Mutating a minibinder against a Flavobacterium MPN domain-containing protein

The target is an MPN domain-containing protein from Flavobacterium, possibly a single domain of it.

Target sequence: MSLTQDFSKVAEIQLTYKGNYMPSEKPVIRTSRDAYNLFSETWDSNTIELQEHFRIMVLDRDNSVLGVSTISTGGITACIVDTKLVFVTALLAKASGIIIAHNHPSGNKRFSSVDKKLTRDLATAGKVLDIPVLDHLLVTKEGWLSMADIGEMPNILVMPQETIVPF

Starting binder sequence: SGEDERISRRLLRRGKSLIREMRRAIARYARGEISEEEFYREVQRLLLEIQDVLEKLGLRGNREFAAEVLREIYEVIEELLEVMRAKQ

Here is the predicted structure of the unmutated complex.
């Protein structure tokens, strides 16, 4: 991908949560089930069993959803995730935090070691950039798993952010 | 309009100046000249100011200047991540 690509146009296209919400009507994420419901509602049902997608949900300070964006699409076994693009997208959306998600086309509901490393890398970057990664969801056609709910989110020893609203 | 273009050029220059400040903070942190706490505080302050620049450029519809600032942010985030990995 060329570094001269028009990022403002790409971000406009990739922030695809319908844009139907008025400010007072934006979904608020209180639980991992809330996050799953929104991700599921906006996931392409034609490809969820065929291709691995990595997506982010961008949230404001009140955990209201600003949008959802697909960051990468891979084959059945792996997506390459550009950490810089995740945070450029989040900055453009003025996110106060993000939830990340990917699907397993096979239906396997287990986080891999690759998934856990990716989460740690993104969470570390998020702490520095003041855009915390609040959860990582694994989505399948039959259900979902939250890394936060099962206690597997990384413990990052970077200076805490006082403006972060917890789940 | 000529006034809109002048304002947009000032916003672009401000965005680039803020990114240069961030690069200097990254370099000082890499050399051990500022603490991790000072580094995070400075980075986070600069990102808020850059975000303000992007918002104002977007409101004026100047996609070319916004894209230029975004490209530089993309590059500086990579530089920042490299330093963070080296300090592990």
């Amino acid at each position: 991908m060329s570094l001269t690509q028009d990022f403002s146009k790409v971000a406009e296209i990739q922030l695809t949560y319908k844009g139907n919400y008025m400010p007072s009507e934006k979904p608020v994420i209180r639980t991992s089930r809330d996050a799953y419901n929104l991700f599921s509602e906006t996931w392409d049902s034609n490809t969820i069993e065929l291709q691995e997608h990595f997506r982010i949900m961008v949230l404001d300070r009140d955990n209201s959803v600003l949008g959802v964006s697909t960051i990468s699409t891979g084959g059945i076994t792996a997506c390459i995730v550009d950490t810089k693009l995740v945070f450029v997208t989040a900055l453009l959306a003025k996110a106060s935090g993000i939830i990340i998600a990917h699907n397993h086309p096979s239906g396997n509901k287990r986080f891999s070691s690759v998934d856990k490393k990716l989460t740690r890398d993104l969470a570390t970057a998020g702490k520095v950039l003041d855009i915390p990664v609040l959860d990582h969801l694994l989505v399948t056609k039959e259900g979902w798993l939250s890394m936060a709910d099962i206690g597997e989110m990384p413990n990052i020893l970077v200076m805490p952010q006082e403006t972060i609203v917890p789940f | 309009s000529g006034e809109d273009e002048r304002i947009s050029r000032r916003l672009l220059r401000r965005g680039k100046s803020l990114i240069r400040e961030m690069r200097r903070a990254i370099a000082r942190y890499a050399r051990g000249e500022i603490s991790e706490e000072e580094f995070y505080r400075e980075v986070q302050r600069l990102l808020l100011e850059i975000q303000d620049v992007l918002e104002k450029l977007g409101l004026r519809g100047n996609r070319e200047f916004a894209a230029e600032v975004l490209r530089e942010i993309y590059e500086v985030i990579e530089e920042l991540l490299e330093v963070m990995r080296a300090k592990q």

All structures and changes in binding described here are computed predictions, and none has been checked by experiment.

What does alanine in place of Glu37, on the binder's second helix, do?

Prediction: The design ranks level with its parent, the best design so far, which here is the starting binder. Neither side chain makes a steady target contact. Binder Glu78 gains a salt bridge to target Lys84 without evident benefit, and the mutation is not kept.

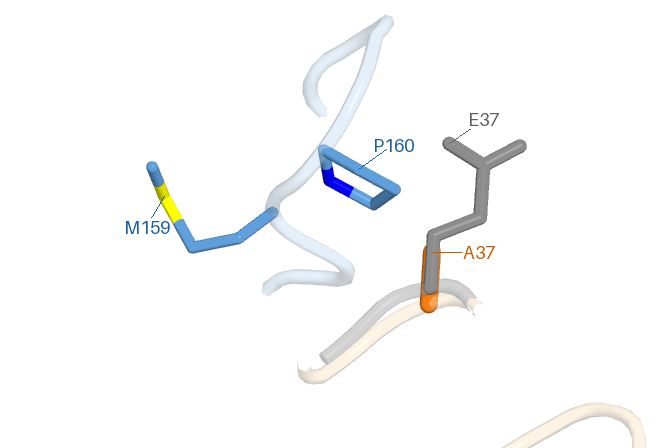
Alanine (orange) in place of Glu37 (gray), with target Met159 and Pro160 in blue. Only one of the repeated predictions is pictured each time, with dashes for its possible hydrogen bonds; a bond that most other predictions lack is treated as absent in the text.

How do phenylalanine in place of Glu78 and tyrosine in place of Leu80 fare on the third helix?

Prediction: This pair ranks far lower and is dropped. In the parent, Glu78 lies against target Lys84 and Leu80 against target Val128. The variant cannot be placed reliably on the target, so crowding by either ring is only a possible explanation.

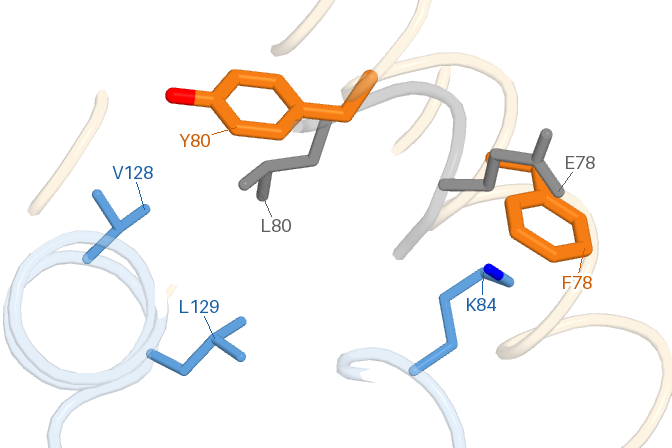
Phe78 and Tyr80 overlaid on the parent's pose, with target Lys84, Val128 and Leu129.

What about methionine in place of Tyr40 on the second helix, with glycine in place of Ala67 on the third?

Prediction: The design ranks higher and becomes the parent. Tyr40 rests on target Val128 and Val158, whereas Met40 meets target Lys127 and Val128. Position 67 only grazes the target either way. Flexible methionine may fit better along the valine and the lysine's hydrocarbon stem, but the effects of the two mutations cannot be separated.

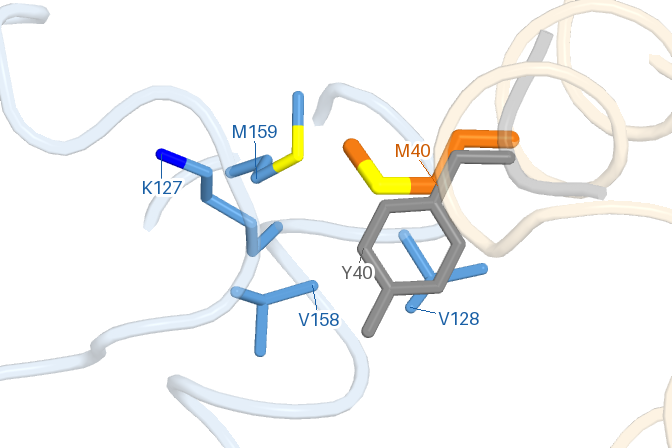
Methionine in place of Tyr40, with target Lys127, Val128 and Val158.

What follows from glutamine in place of both Tyr74 and Glu78 on the third helix?

Prediction: The result ranks far lower, so the parent stays. Tyr74 contacts target Phe7, Lys84 and Val88 and hydrogen-bonds to target Asp82, while Glu78 leans on the same lysine. No dependable binding pose emerges for the variant. Losing the ring, the negative charge or both could be responsible.

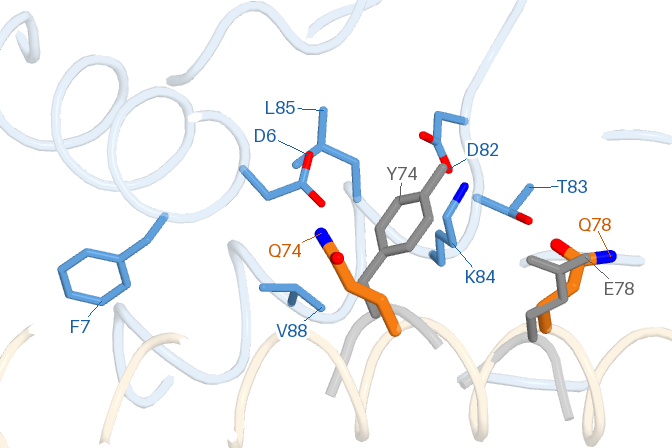
Glutamines in place of Tyr74 and Glu78, with target Phe7, Asp82, Lys84 and Val88.

How does leucine in place of Glu36, on the second helix, compare?

Prediction: It ranks higher and is carried forward. Glutamate only brushes target Met159, but leucine settles against target Leu157, plausibly extending the hydrophobic interface. Binder Phe39 and Leu80 also gain contacts with target Val128 and Ala125, respectively. The design improves even though binder Arg63 loses its salt bridge to target Glu12 and binder Arg85 nears the like-charged target Lys117.

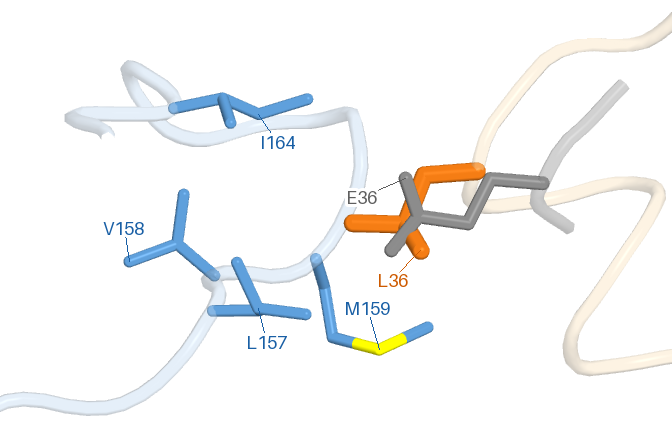
Leucine in place of Glu36, with target Leu157, Val158 and Met159.

What happens with phenylalanine in place of Leu81 and arginine in place of Lys87, both on the third helix?

Prediction: The ranking is essentially unchanged, and neither is kept. Leu81 touches target Lys84 and Ala125, while the larger ring reaches target Thr83, Phe87, Asp121, Leu122 and Ala125. Binder position 87 has no steady contact before or after. The broader packing brings no predicted advantage.

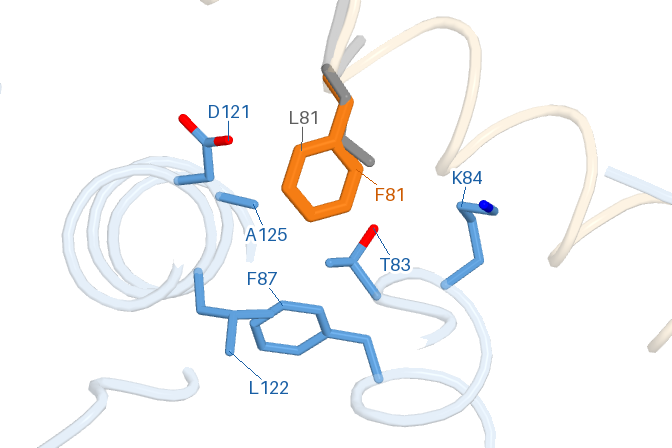
Phenylalanine in place of Leu81, with target Thr83, Phe87, Leu122 and Ala125.

And methionine in place of Gln88, at the binder's C-terminal tip?

Prediction: This design ranks lower and is set aside. Glutamine skims target Arg120 and Thr124, and methionine sits more firmly on that threonine. However, binder Leu36 leaves target Leu157, and binder Arg85 loses its salt bridge to target Asp121. These losses may outweigh both the new packing and the relief of repulsion between that arginine and target Lys117.

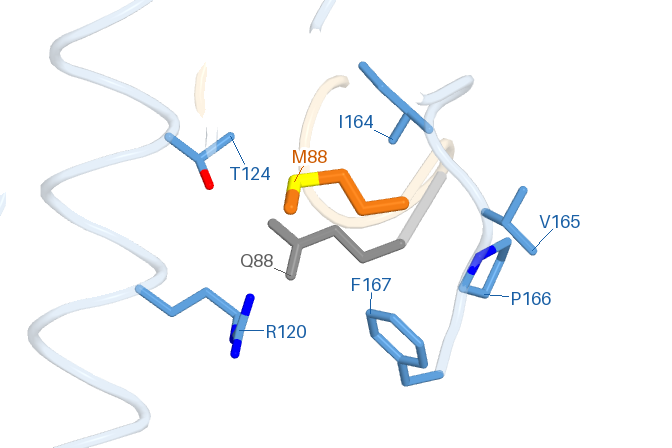
Methionine in place of Gln88, with target Arg120 and Thr124.

What do glutamine in place of Leu70 and alanine in place of Leu81 do on the third helix?

Prediction: Together they rank far lower and are discarded. Leu70 nestles against target Phe7 and Leu92, and Leu81 against target Lys84 and Ala125. The variant has no trustworthy pose. Making one leucine polar and shortening the other probably removes hydrophobic packing, though the share of each is unknown.

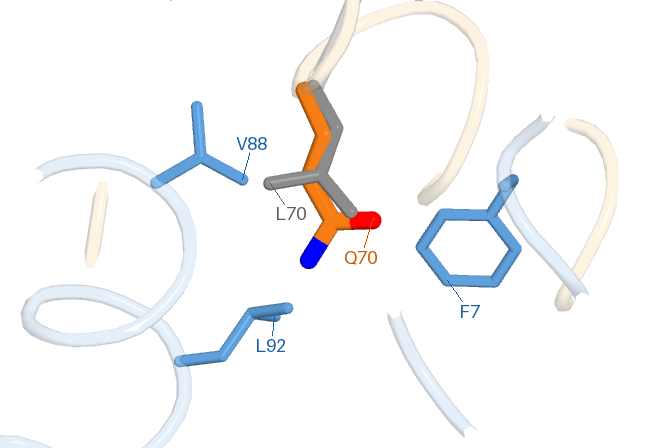
Glutamine in place of Leu70, overlaid on the parent's pose with target Phe7, Val88 and Leu92.

How does the second helix take isoleucine in place of Met40?

Prediction: Isoleucine ranks lower, so methionine remains. It still meets target Val128 but loses target Lys127. Binder Leu36 shifts from target Leu157 to Val158, and binder Phe39 and Leu81 lose contact with target Val128 and Lys84, respectively. A shorter side chain that branches near the backbone seems to fit less well.

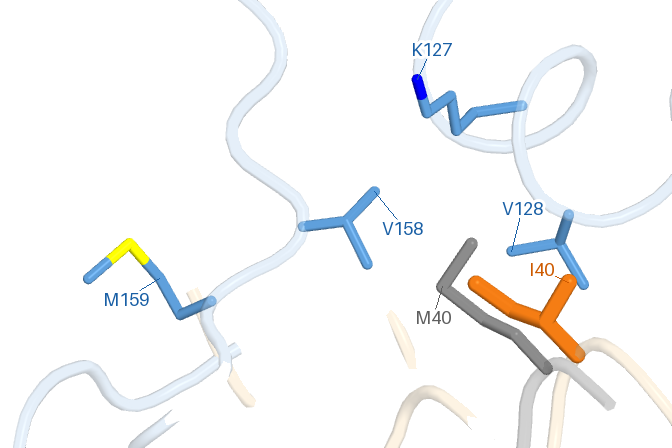
Isoleucine in place of Met40, with target Lys127 and Val128.

What is the effect of arginine in place of Glu55 on the second helix?

Prediction: The design ranks about the same, and the parent stands. Glutamate's salt bridge to target Lys94 gives way to a glancing contact, while binder Arg63 regains its bridge to target Glu12. Either one bridge offsets the other, or the original contributes little.

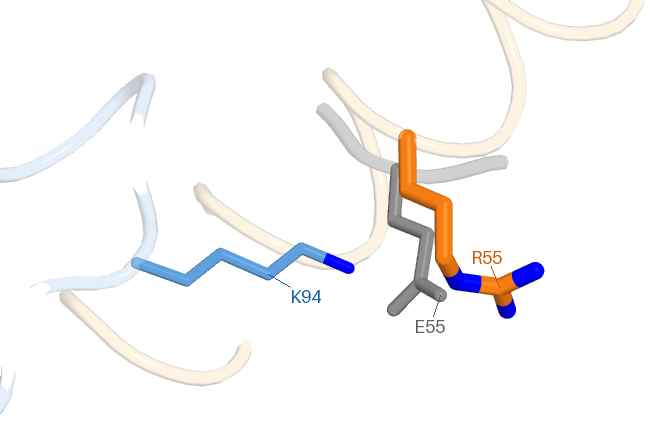
Arginine in place of Glu55, with target Lys94.

What about tryptophan in place of Met40?

Prediction: It ranks far lower and is not adopted. Methionine lies along target Lys127 and Val128, but with tryptophan the binder finds no convincing position. The large, rigid ring is probably too bulky for this spot.

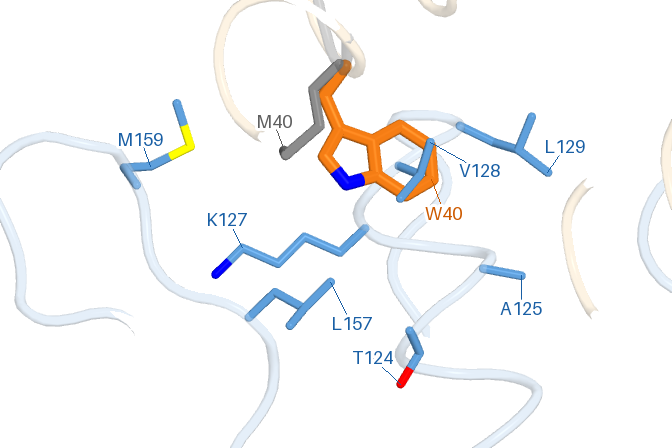
Tryptophan in place of Met40, overlaid on the parent's pose with target Lys127, Val128 and Leu157.

How do valine in place of Tyr74 and lysine in place of Glu78 fare?

Prediction: The pair ranks far lower, leaving the parent unchanged. Valine still touches target Lys84 and Val88 but loses tyrosine's packing and hydrogen bond with target Asp82. Lys78 puts a positive charge against target Lys84, where glutamate forms a salt bridge. Either loss could matter, and new packing elsewhere on the third helix apparently fails to compensate.

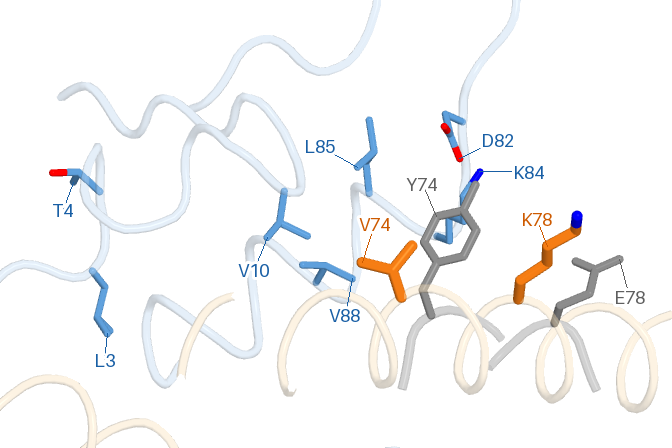
Valine in place of Tyr74 and lysine in place of Glu78, with target Asp82, Lys84 and Val88.

What comes of lysine in place of both Gln44 and Glu55 on the second helix?

Prediction: This design ranks far lower and is dropped. Lys44 gains a salt bridge to target Asp130 but gives up glutamine's hydrogen bonds to the backbone of target Lys127 and Val128. Lys55 turns attraction to target Lys94 into likely repulsion, and binder Leu36 and Leu80 lose packing. Since arginine is tolerated at 55, the lost hydrogen bonds are a plausible cause, but neither lysine is tested alone.

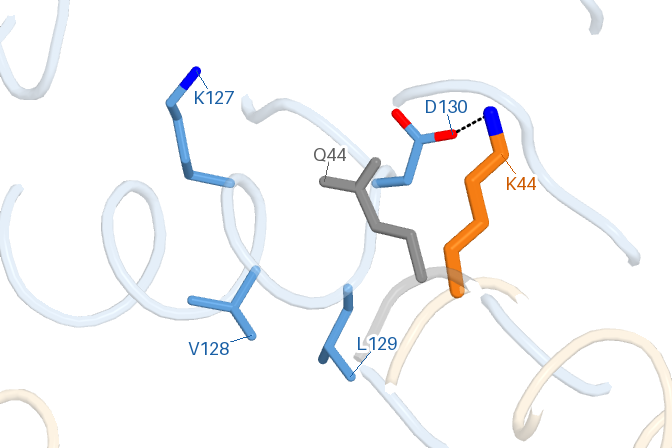
Lysine in place of Gln44, with target Lys127, Val128 and Asp130.

What does threonine in place of Glu37 do?

Prediction: It ranks on a par with the parent and is not kept. Glutamate has no steady partner on the target, and threonine merely grazes target Met159, which suggests a peripheral position.

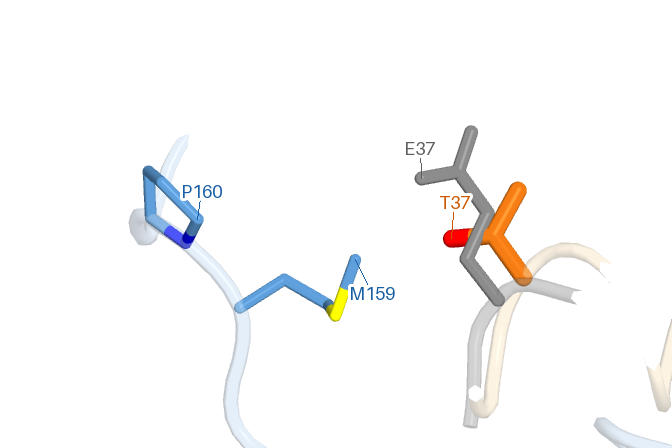
Threonine in place of Glu37, with target Met159 and Pro160.

How about leucine in place of Glu37, with valine in place of Ile73 on the third helix?

Prediction: The ranking holds steady, and the parent is retained. Leu37 picks up only a faint contact with target Glu162, and either residue at 73 just brushes target Val88 and Leu91. Binder Arg63 again pairs with target Glu12, to no clear effect.

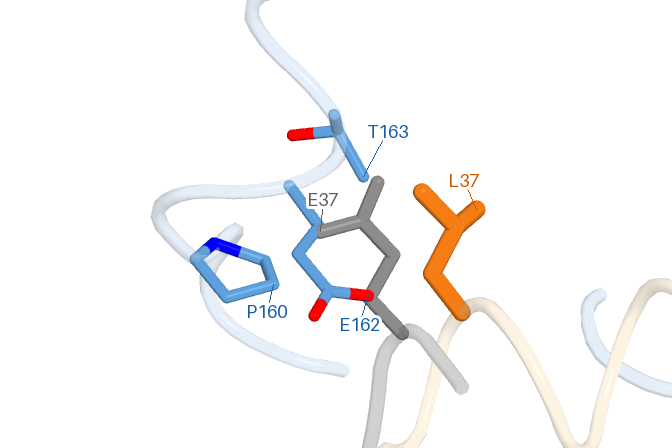
Leucine in place of Glu37, with target Pro160, Glu162 and Thr163.

What happens with lysine in place of Arg71 on the third helix?

Prediction: The design ranks alongside the parent and does not replace it. The charge is preserved, and neither side chain steadily engages the target. An added contact between binder Leu36 and target Met159 makes no apparent difference.

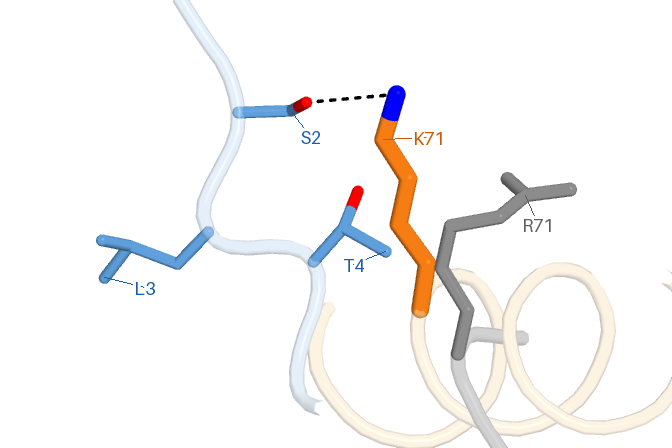
Lysine in place of Arg71, with target Ser2, Leu3 and Thr4.

Which design is best overall?

Prediction: The design with leucine in place of Glu36, methionine in place of Tyr40 and glycine in place of Ala67 ranks far higher than the start, and its interface is modelled with confidence.

Final binder sequence: SGEDERISRRLLRRGKSLIREMRRAIARYARGEISLEEFMREVQRLLLEIQDVLEKLGLRGNREFAGEVLREIYEVIEELLEVMRAKQ

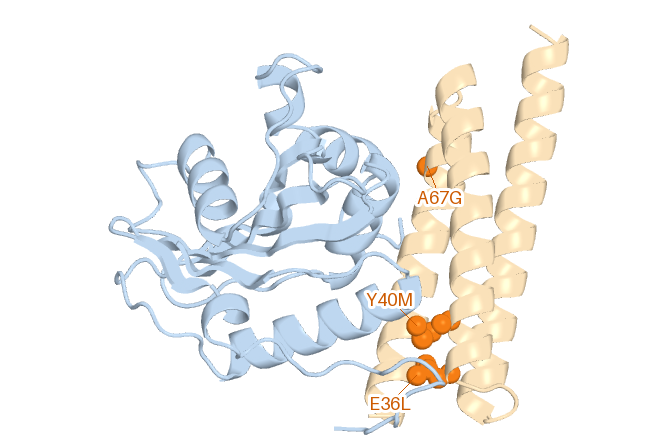
The final complex, with the target pale blue, the binder pale orange and the mutated side chains as orange spheres.

What does this target want from a binder?

On the binder's second helix, the predictions favor a hydrophobic leucine at 36 against target Leu157 and a slender, flexible methionine at 40 against target Lys127 and Val128. They appear to favor glutamine at 44, which hydrogen-bonds to the backbone of that same pair. Binder Phe39, Val43, Leu47 and Gln51 add contacts around target Val128 and Leu91, though their importance is untested.

On the third helix, the predictions favor keeping Leu70 against target Phe7 and Leu92, Tyr74 bonded to target Asp82, acidic Glu78 beside target Lys84, and hydrophobic side chains at 80 and 81 near target Ala125. This evidence comes from paired mutations, so individual contributions are uncertain.

The predictions disfavor isoleucine or tryptophan at 40, methionine at 88, lysines at both 44 and 55, and aromatic rings at both 78 and 80. The mutations tried at binder positions 37, 71, 73 and 87, which hardly meet the target, leave predicted binding about the same.